Researcher: The target is a DUF5131 family protein from Helicobacter trogontum, possibly just one domain of it. The binder is a nanobody, numbered sequentially along its chain.

Target: MFNEIPTNVWLGTTIESHRVKDRIELIRDLKANVKWLSCEPLISDLGELDLSGIDWIVAGGESGARARPMQKEWVLKIKKQCKEQNVAFFFKQWGAYGEDGIKRSKKENSAKLDGEIYQEYPQKIHAFILGKLKSRYLNE

Starting nanobody: QVQLQESGGGLVQPGGSLRLSCAASGDLFGIVLVGWYRQSPGKQRELVATIINVGGTDHVYSVKGRFTISRENAKNAWYLQMNSLKPEDTGVYYCHAENIFGRESWGQGTQVTVSS

Computed backbone of the complex, before any changes:
């Protein structure tokens, strides 16, 4: 743990199952520019989430020979709560088991959720990213 | 880790056009900024054009109006369309990418030579 976290620091934690969702409370009170949850691999229904203090959630399924299937309902519940609580939602990929439950390469299973790509970033970082561009443009 | 490979450079007459390509492979998660830079003989590397995708919208910025950056997500590829080329555009053109966490990657460059 840092003695001092700079204001441009990203702070994330992994929430792959309901058993570890108390980690959200651990990072909620820490100082960081962006606080985010890595729900990858998502291996259980996380249920109801209090996302206060959280800026971004990345959700995705497990890859590899020992991958566990991700249920679509778990993902949709996270997406809905992100919308309700103004948290950016990023669906990364299905992984080894597709939306239809069929095992294929992760490329073939894609990142489409109900036919669409949902890969948002937190709005608060737009100015930061654009500021990097201006710095490079003006100071090359 | 992201690997970038440029292509499409070459010799072209003044007034001509070239389209440079940048193909990306590896861990592409979180790439938000892609740019083209060039380095002319005896000069420092300079930004030519950049494209930012944040909030689902592409924000395009080009230093020179003759150059346009674009992106093709299905192929993990970015392009630089260069029109009305001049001898001063001669140099090595580099593709650059940066992810949301600040990790940068550079290609090895492709030579563009504008000469009559």
């Amino acid at each position: 743990m840092f003695n001092e976290i700079p204001t441009n620091v990203w702070l994330g934690t992994t929430i792959e199952s309901h058993r570890v969702k108390d980690r959200i409370e651990l990072i909620r009170d820490l100082k960081a520019n962006v606080k985010w949850l890595s729900c990858e691999p998502l291996i259980s229904d996380l249920g109801e989430l209090d996302l206060s203090g959280i800026d971004w959630i990345v959700a995705g399924g497990e890859s590899g020979a020992r991958a566990r299937p991700m249920q679509k309902e778990w993902v949709l519940k996270i997406k809905k709560q992100c919308k309700e609580q103004n948290v950016a939602f990023f669906f990364k990929q299905w992984g080894a088991y597709g939306e239809d439950g069929i095992k294929r390469s992760k490329k073939e299973n894609s990142a489409k959720l109900d036919g669409e790509i949902y890969q948002e970033y937190p709005q608060k970082i737009h100015a930061f990213i654009l500021g990097k561009l201006k710095s490079r443009y003006l100071n090359e | 880790q992201v690997q970038l490979q440029e292509s499409g450079g070459g010799l072209v007459q003044p007034g001509g056009s070239l389209r440079l390509s940048c193909a990306a492979s590896g861990d592409l998660f979180g790439i938000v900024l892609v740019g083209w830079y060039r380095q002319s003989p005896g000069k420092q590397r300079e930004l030519v054009a950049t494209i930012i995708n944040v909030g689902g919208t592409d924000h395009v910025y080009s230093v020179k109006g003759r150059f346009t950056i674009s992106r093709e997500n299905a192929k993990n590829a970015w392009y630089l369309q260069m029109n009305s080329l001049k001898p001063e555009d001669t140099g090595v053109y580099y593709c650059h990418a940066e992810n949301i966490f600040g990790r940068e990657s550079w290609g090895q460059g492709t030579q563009v030579t504008v000469s009559s």

What is the site like?

Modeller: The target's strands present a hydrophobic patch of W10, W36, W56, V58 and F90. A loop carrying Y121 leads into a helical stretch with H126, I129, L130, L133, K132 and R136. The nanobody's F29, I100 and F101 meet the patch, CDR2 lies along the helix, and its E98 and E104 form salt bridges. All structures and mutant outcomes here come from prediction, not measurement.

Researcher: What does G30H/T50S do to the starting nanobody?

Modeller: It is expected to reduce affinity. G30 in CDR1 grazes the target's Y121, and T50 in CDR2 rests on its L133. The mutant has no reliable pose, so added bulk at 30 and a lost methyl at 50 both remain suspects.

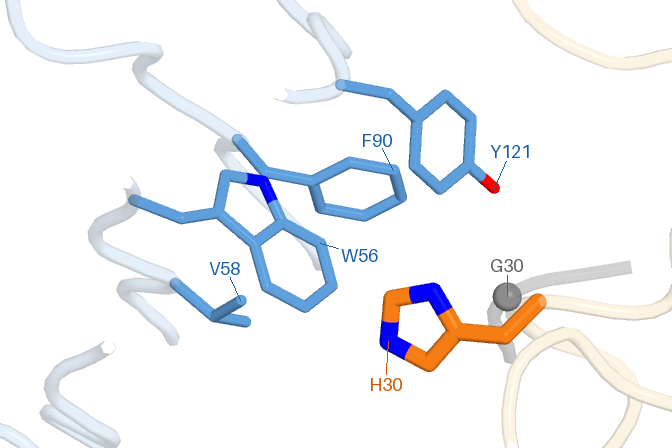
G30H near target W56, V58, F90 and Y121, with the old side chain gray, the new one orange and target residues blue. Each close-up shows one of several predicted models, with close polar atoms joined by dashes; the description keeps to bonds found in a majority of the models.

Researcher: And G55A, in CDR2?

Modeller: Predicted affinity hardly moves. Glycine's backbone hydrogen bond to the target's H126 gives way to a faint touch. New contacts with target R136 from the nanobody's L33, Y37 and L47 may compensate. The starting sequence remains the working design.

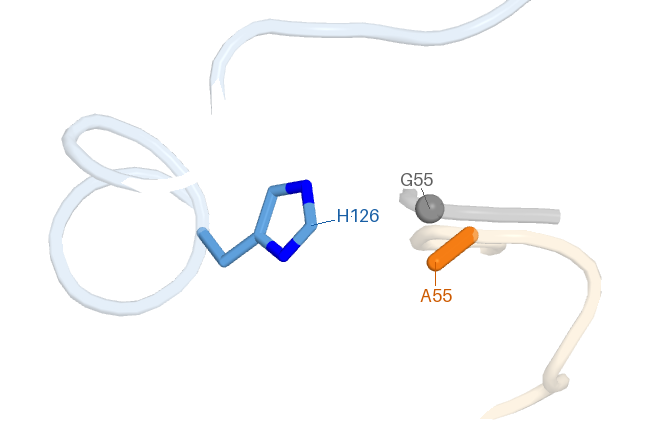
G55A beside target H126.

Researcher: What about F29I, in CDR1?

Modeller: By the model, that mutant is far less likely to bind. F29 lies against the target's W56, V58, F90 and K92, and with isoleucine no dependable pose emerges. A short, branched side chain probably cannot replace the broad ring.

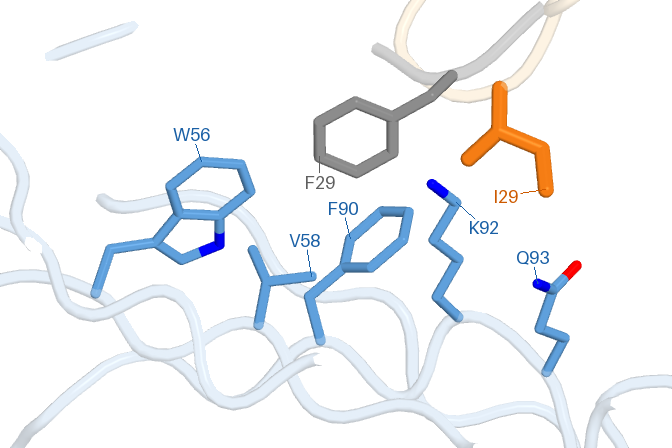
F29I among target W56, V58, F90, K92 and Q93.

Researcher: How does F29Y/F101Y fare?

Modeller: A large reduction in affinity is expected. F101 in CDR3 normally meets the target's W10, W36 and W56, so both substitutions bring hydroxyls to the hydrophobic patch. Burying them could be costly, but the pose is uncertain and neither can be blamed individually.

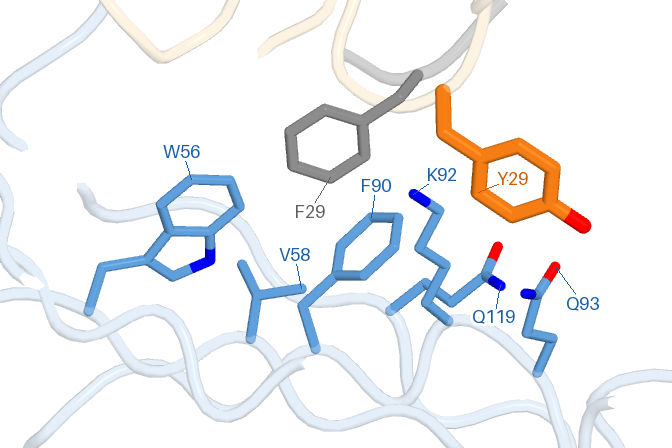
F29Y among target W56, V58, F90, K92, Q93 and Q119.

Researcher: And G30I by itself?

Modeller: It makes binding much less likely, by the model. Glycine's light touch on target Y121 is replaced by no trustworthy pose at all. CDR1 may need glycine's small size or backbone freedom next to F29.

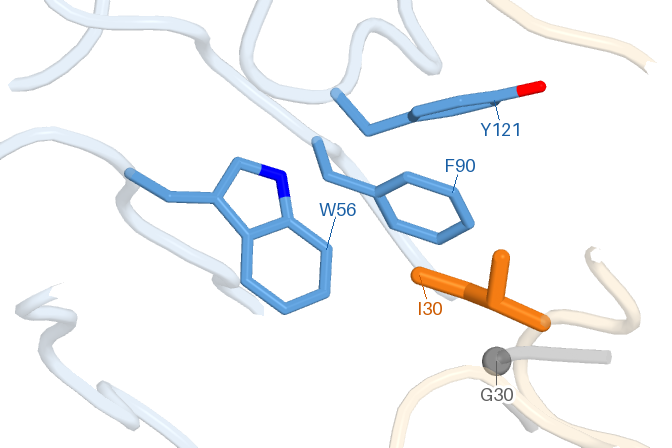
G30I near target W56, F90 and Y121.

Researcher: What happens with V54L, in CDR2?

Modeller: This substitution is expected to enhance affinity. Valine touches the target's Y121, I125 and H126. Leucine keeps H126 and reaches I129, which the nanobody's I52 lets go. The longer side chain plausibly fits the helix better, and the mutant becomes the working design.

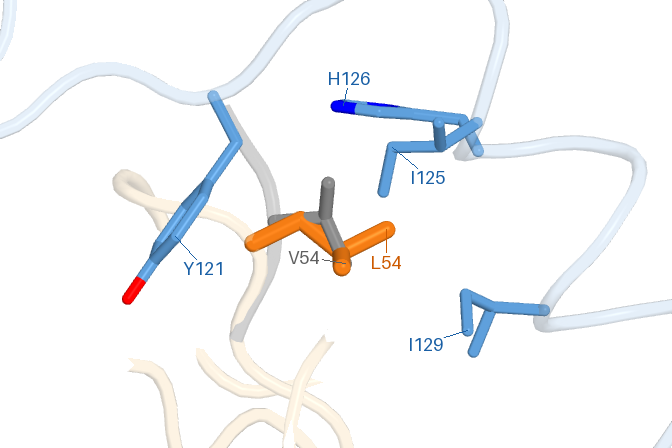
V54L with target Y121, I125, H126 and I129.

Researcher: On that background, what about I100F?

Modeller: The mutant is less likely to bind, by the model. I100 in CDR3 contacts the target's W10, Y121 and I125. Phenylalanine keeps those and adds W56, but the neighbouring F101 loses W56, suggesting that the rings compete for space. I100 stays.

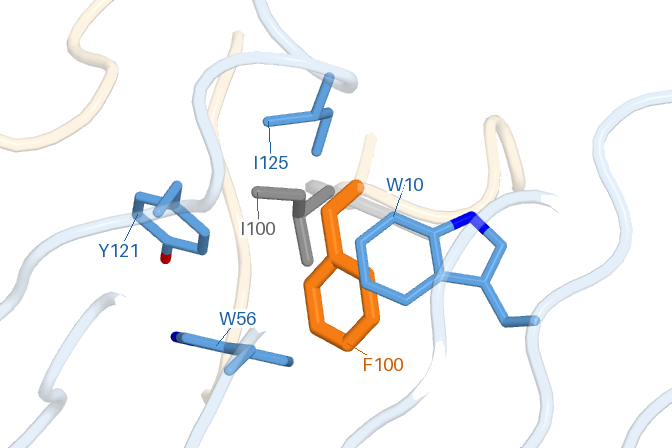
I100F with target W10, W56, Y121 and I125.

Researcher: And I52L?

Modeller: Expected affinity is about the same. Leucine extends this CDR2 position's reach from the target's L133 to I129 and L130, while the nanobody's L47 gains target R136 and L54 gains Y121. The extra contacts bring no evident benefit, so I52 is kept.

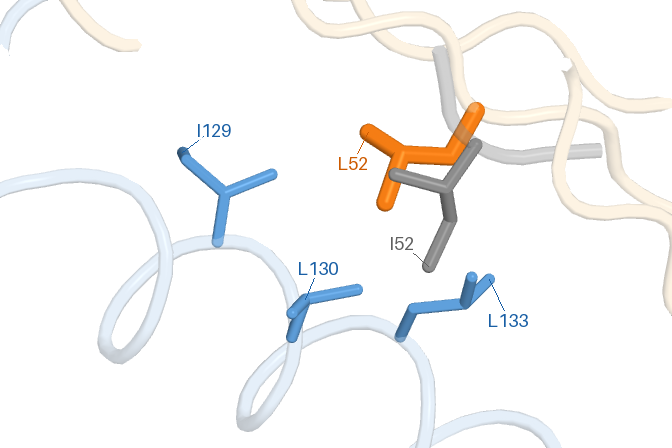
I52L against target I129, L130 and L133.

Researcher: What comes of L33I/G55D?

Modeller: The pair is more likely to bind, by the model. L33 in CDR1 only brushes target R136, whereas isoleucine settles against I129. G55, by now just skimming target Q119 and Y121, becomes an aspartate that contacts E120 and hydrogen-bonds to H126 and the Y121 backbone. The nanobody's T50 loses target L133. Either the packing or the hydrogen bonds could account for the gain, and both substitutions enter the working design.

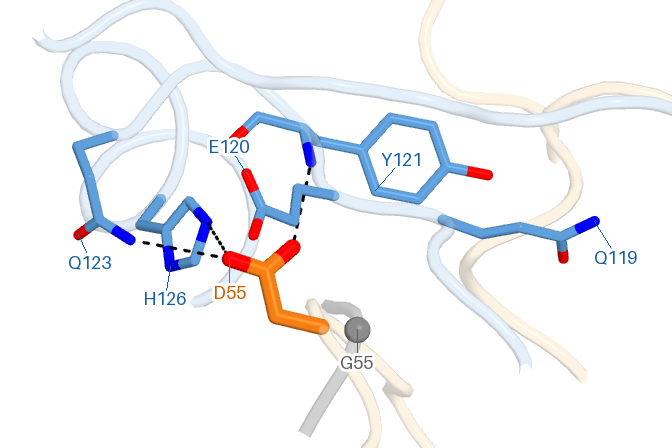
G55D with target Q119, E120, Y121, Q123 and H126.

Researcher: How about L28I?

Modeller: The model finds binding about equally likely. Neither side chain at this CDR1 position makes lasting contact with the target. Elsewhere, I33 gains target K132 and T50 regains L133, while E104 loses its salt bridge to R136. L28 stays.

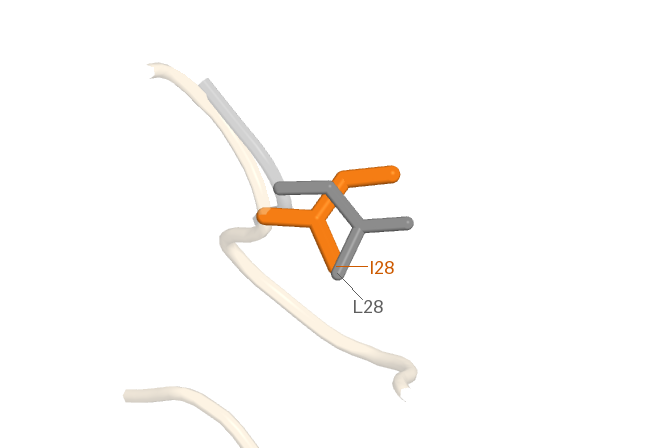
L28I, with no target residue close enough to be drawn.

Researcher: And F29M?

Modeller: Affinity is expected to fall. Methionine keeps the target's F90 and K92 but loses W56 and V58. A flexible hydrophobic chain apparently covers less of the patch than the ring does.

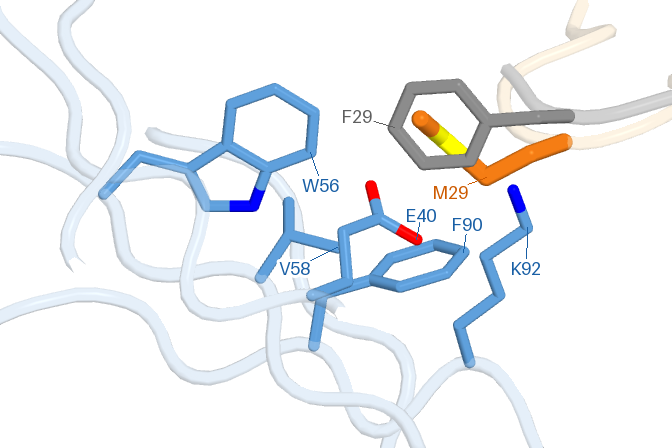
F29M among target E40, W56, V58, F90 and K92.

Researcher: What does T57K do, in CDR2?

Modeller: It makes the nanobody more likely to bind, by the model, and joins the working design. Neither threonine nor lysine holds a contact with the target. L54 gains target Y121, but that also happens with I52L to no benefit, so the contacts leave this result unexplained.

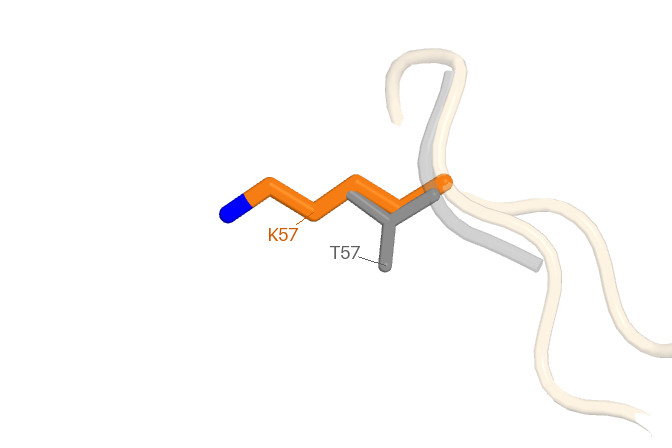
T57K, with no target residue near enough to be shown.

Researcher: What about F29I on this working design?

Modeller: Here it is expected to reduce affinity, though less sharply than before. Like methionine, isoleucine holds the target's F90 and K92 and gives up W56 and V58. The nanobody's L54 also loses Y121, and D55 loses a hydrogen bond it now makes to target Q123. New framework contacts from Y37 and L47 to target Y137 do not make up for this.

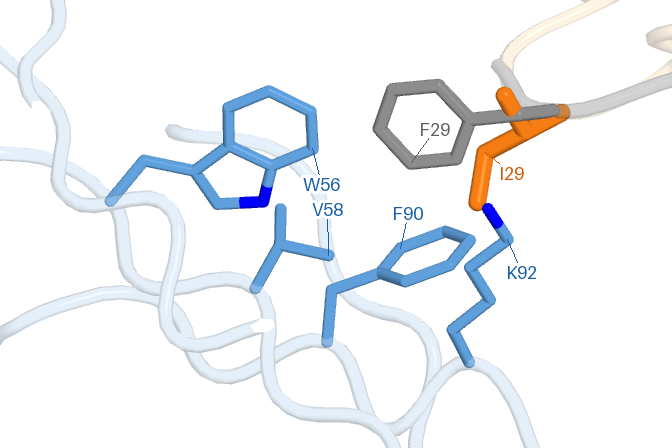
F29I with target W56, V58, F90 and K92.

Researcher: And I100V?

Modeller: No real change in affinity is expected. Valine keeps the target's W10, Y121 and I125 and drops I129, which isoleucine reaches in this design. The framework's V63 picks up target Y137. The position seems to tolerate shrinking better than enlarging, and I100 is retained.

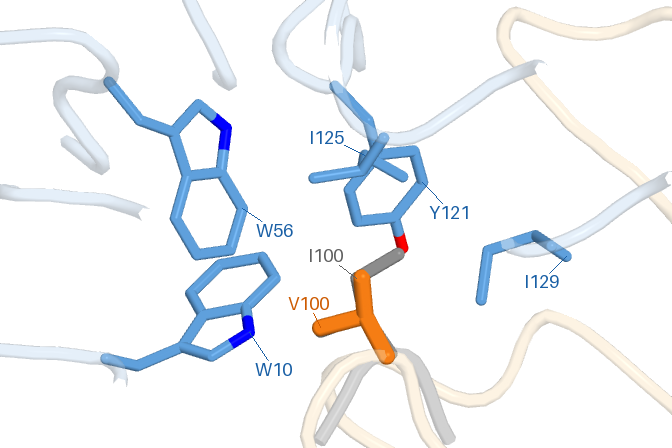
I100V with target W10, W56, Y121, I125 and I129.

Researcher: What is the result of G30L/I52V?

Modeller: Binding becomes far less likely, by the model. Where glycine only grazes target Y121, leucine presses on W56, F90 and Y121, and the nanobody's F29 loses W56. Valine at 52 keeps target L133 but not I129 or L130. I33 loses I129 too, and D55 its bond to Q123. Crowding at 30 would fit the G30I result, but thinner packing at 52 may contribute.

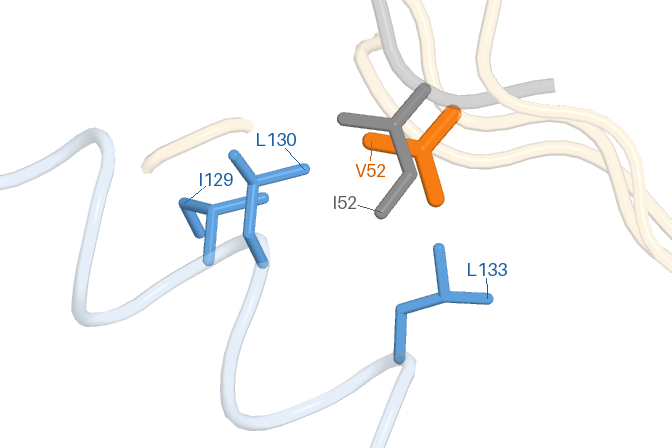
I52V with target I129, L130 and L133.

Researcher: And I33D?

Modeller: It is expected to reduce affinity greatly. Aspartate trades packing on the target's I129 for salt bridges with K132 and R136, and the pose shifts. The nanobody's I52 loses target L130, L54 loses Y121 and D55 loses E120, despite new contacts further along the helix. The charge pairing seems to draw the binder out of its hydrophobic fit.

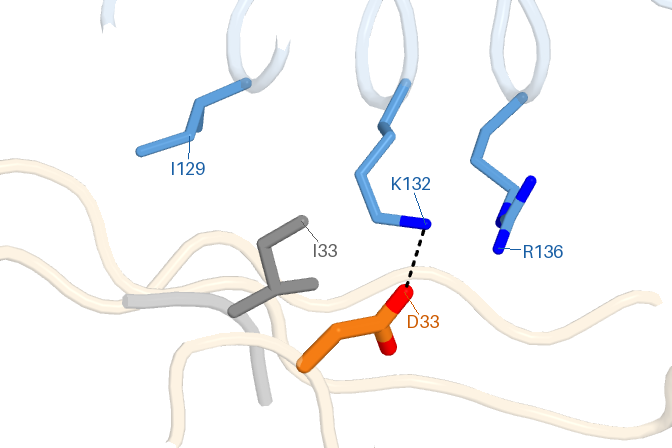
I33D with target I129, K132 and R136.

Researcher: Which design comes out best overall?

Modeller: The one carrying L33I/V54L/G55D/T57K. By the model, it is far more likely to bind than the start, and its interface is predicted with confidence.

Final nanobody: QVQLQESGGGLVQPGGSLRLSCAASGDLFGIVIVGWYRQSPGKQRELVATIINLDGKDHVYSVKGRFTISRENAKNAWYLQMNSLKPEDTGVYYCHAENIFGRESWGQGTQVTVSS

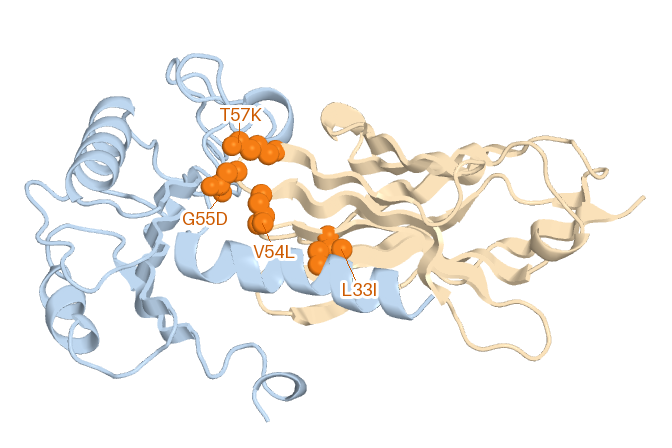
The final complex, with the target pale blue, the binder pale orange and side chains that differ from the start as orange spheres.

Researcher: So what does this target want from a binder?

Modeller: The predictions favor phenylalanine at binder position 29 on the hydrophobic patch, glycine beside it, and a modest aliphatic side chain at 100 that leaves room for F101. Along the target's helix, they favor hydrophobic residues at binder positions 33, 52 and 54, with leucine over valine at 54 and isoleucine or leucine at 52. D55 supplies hydrogen bonds around the target's Y121 and H126, though its benefit is seen only together with I33. The binder's E98 and E104 pair with the helix's basic residues, but are never varied. K57 is favored for unclear reasons.

The predictions argue against losing the ring at 29, adding bulk at 30 or 100, putting tyrosine at both 29 and 101, or placing aspartate at 33, even though it forms salt bridges.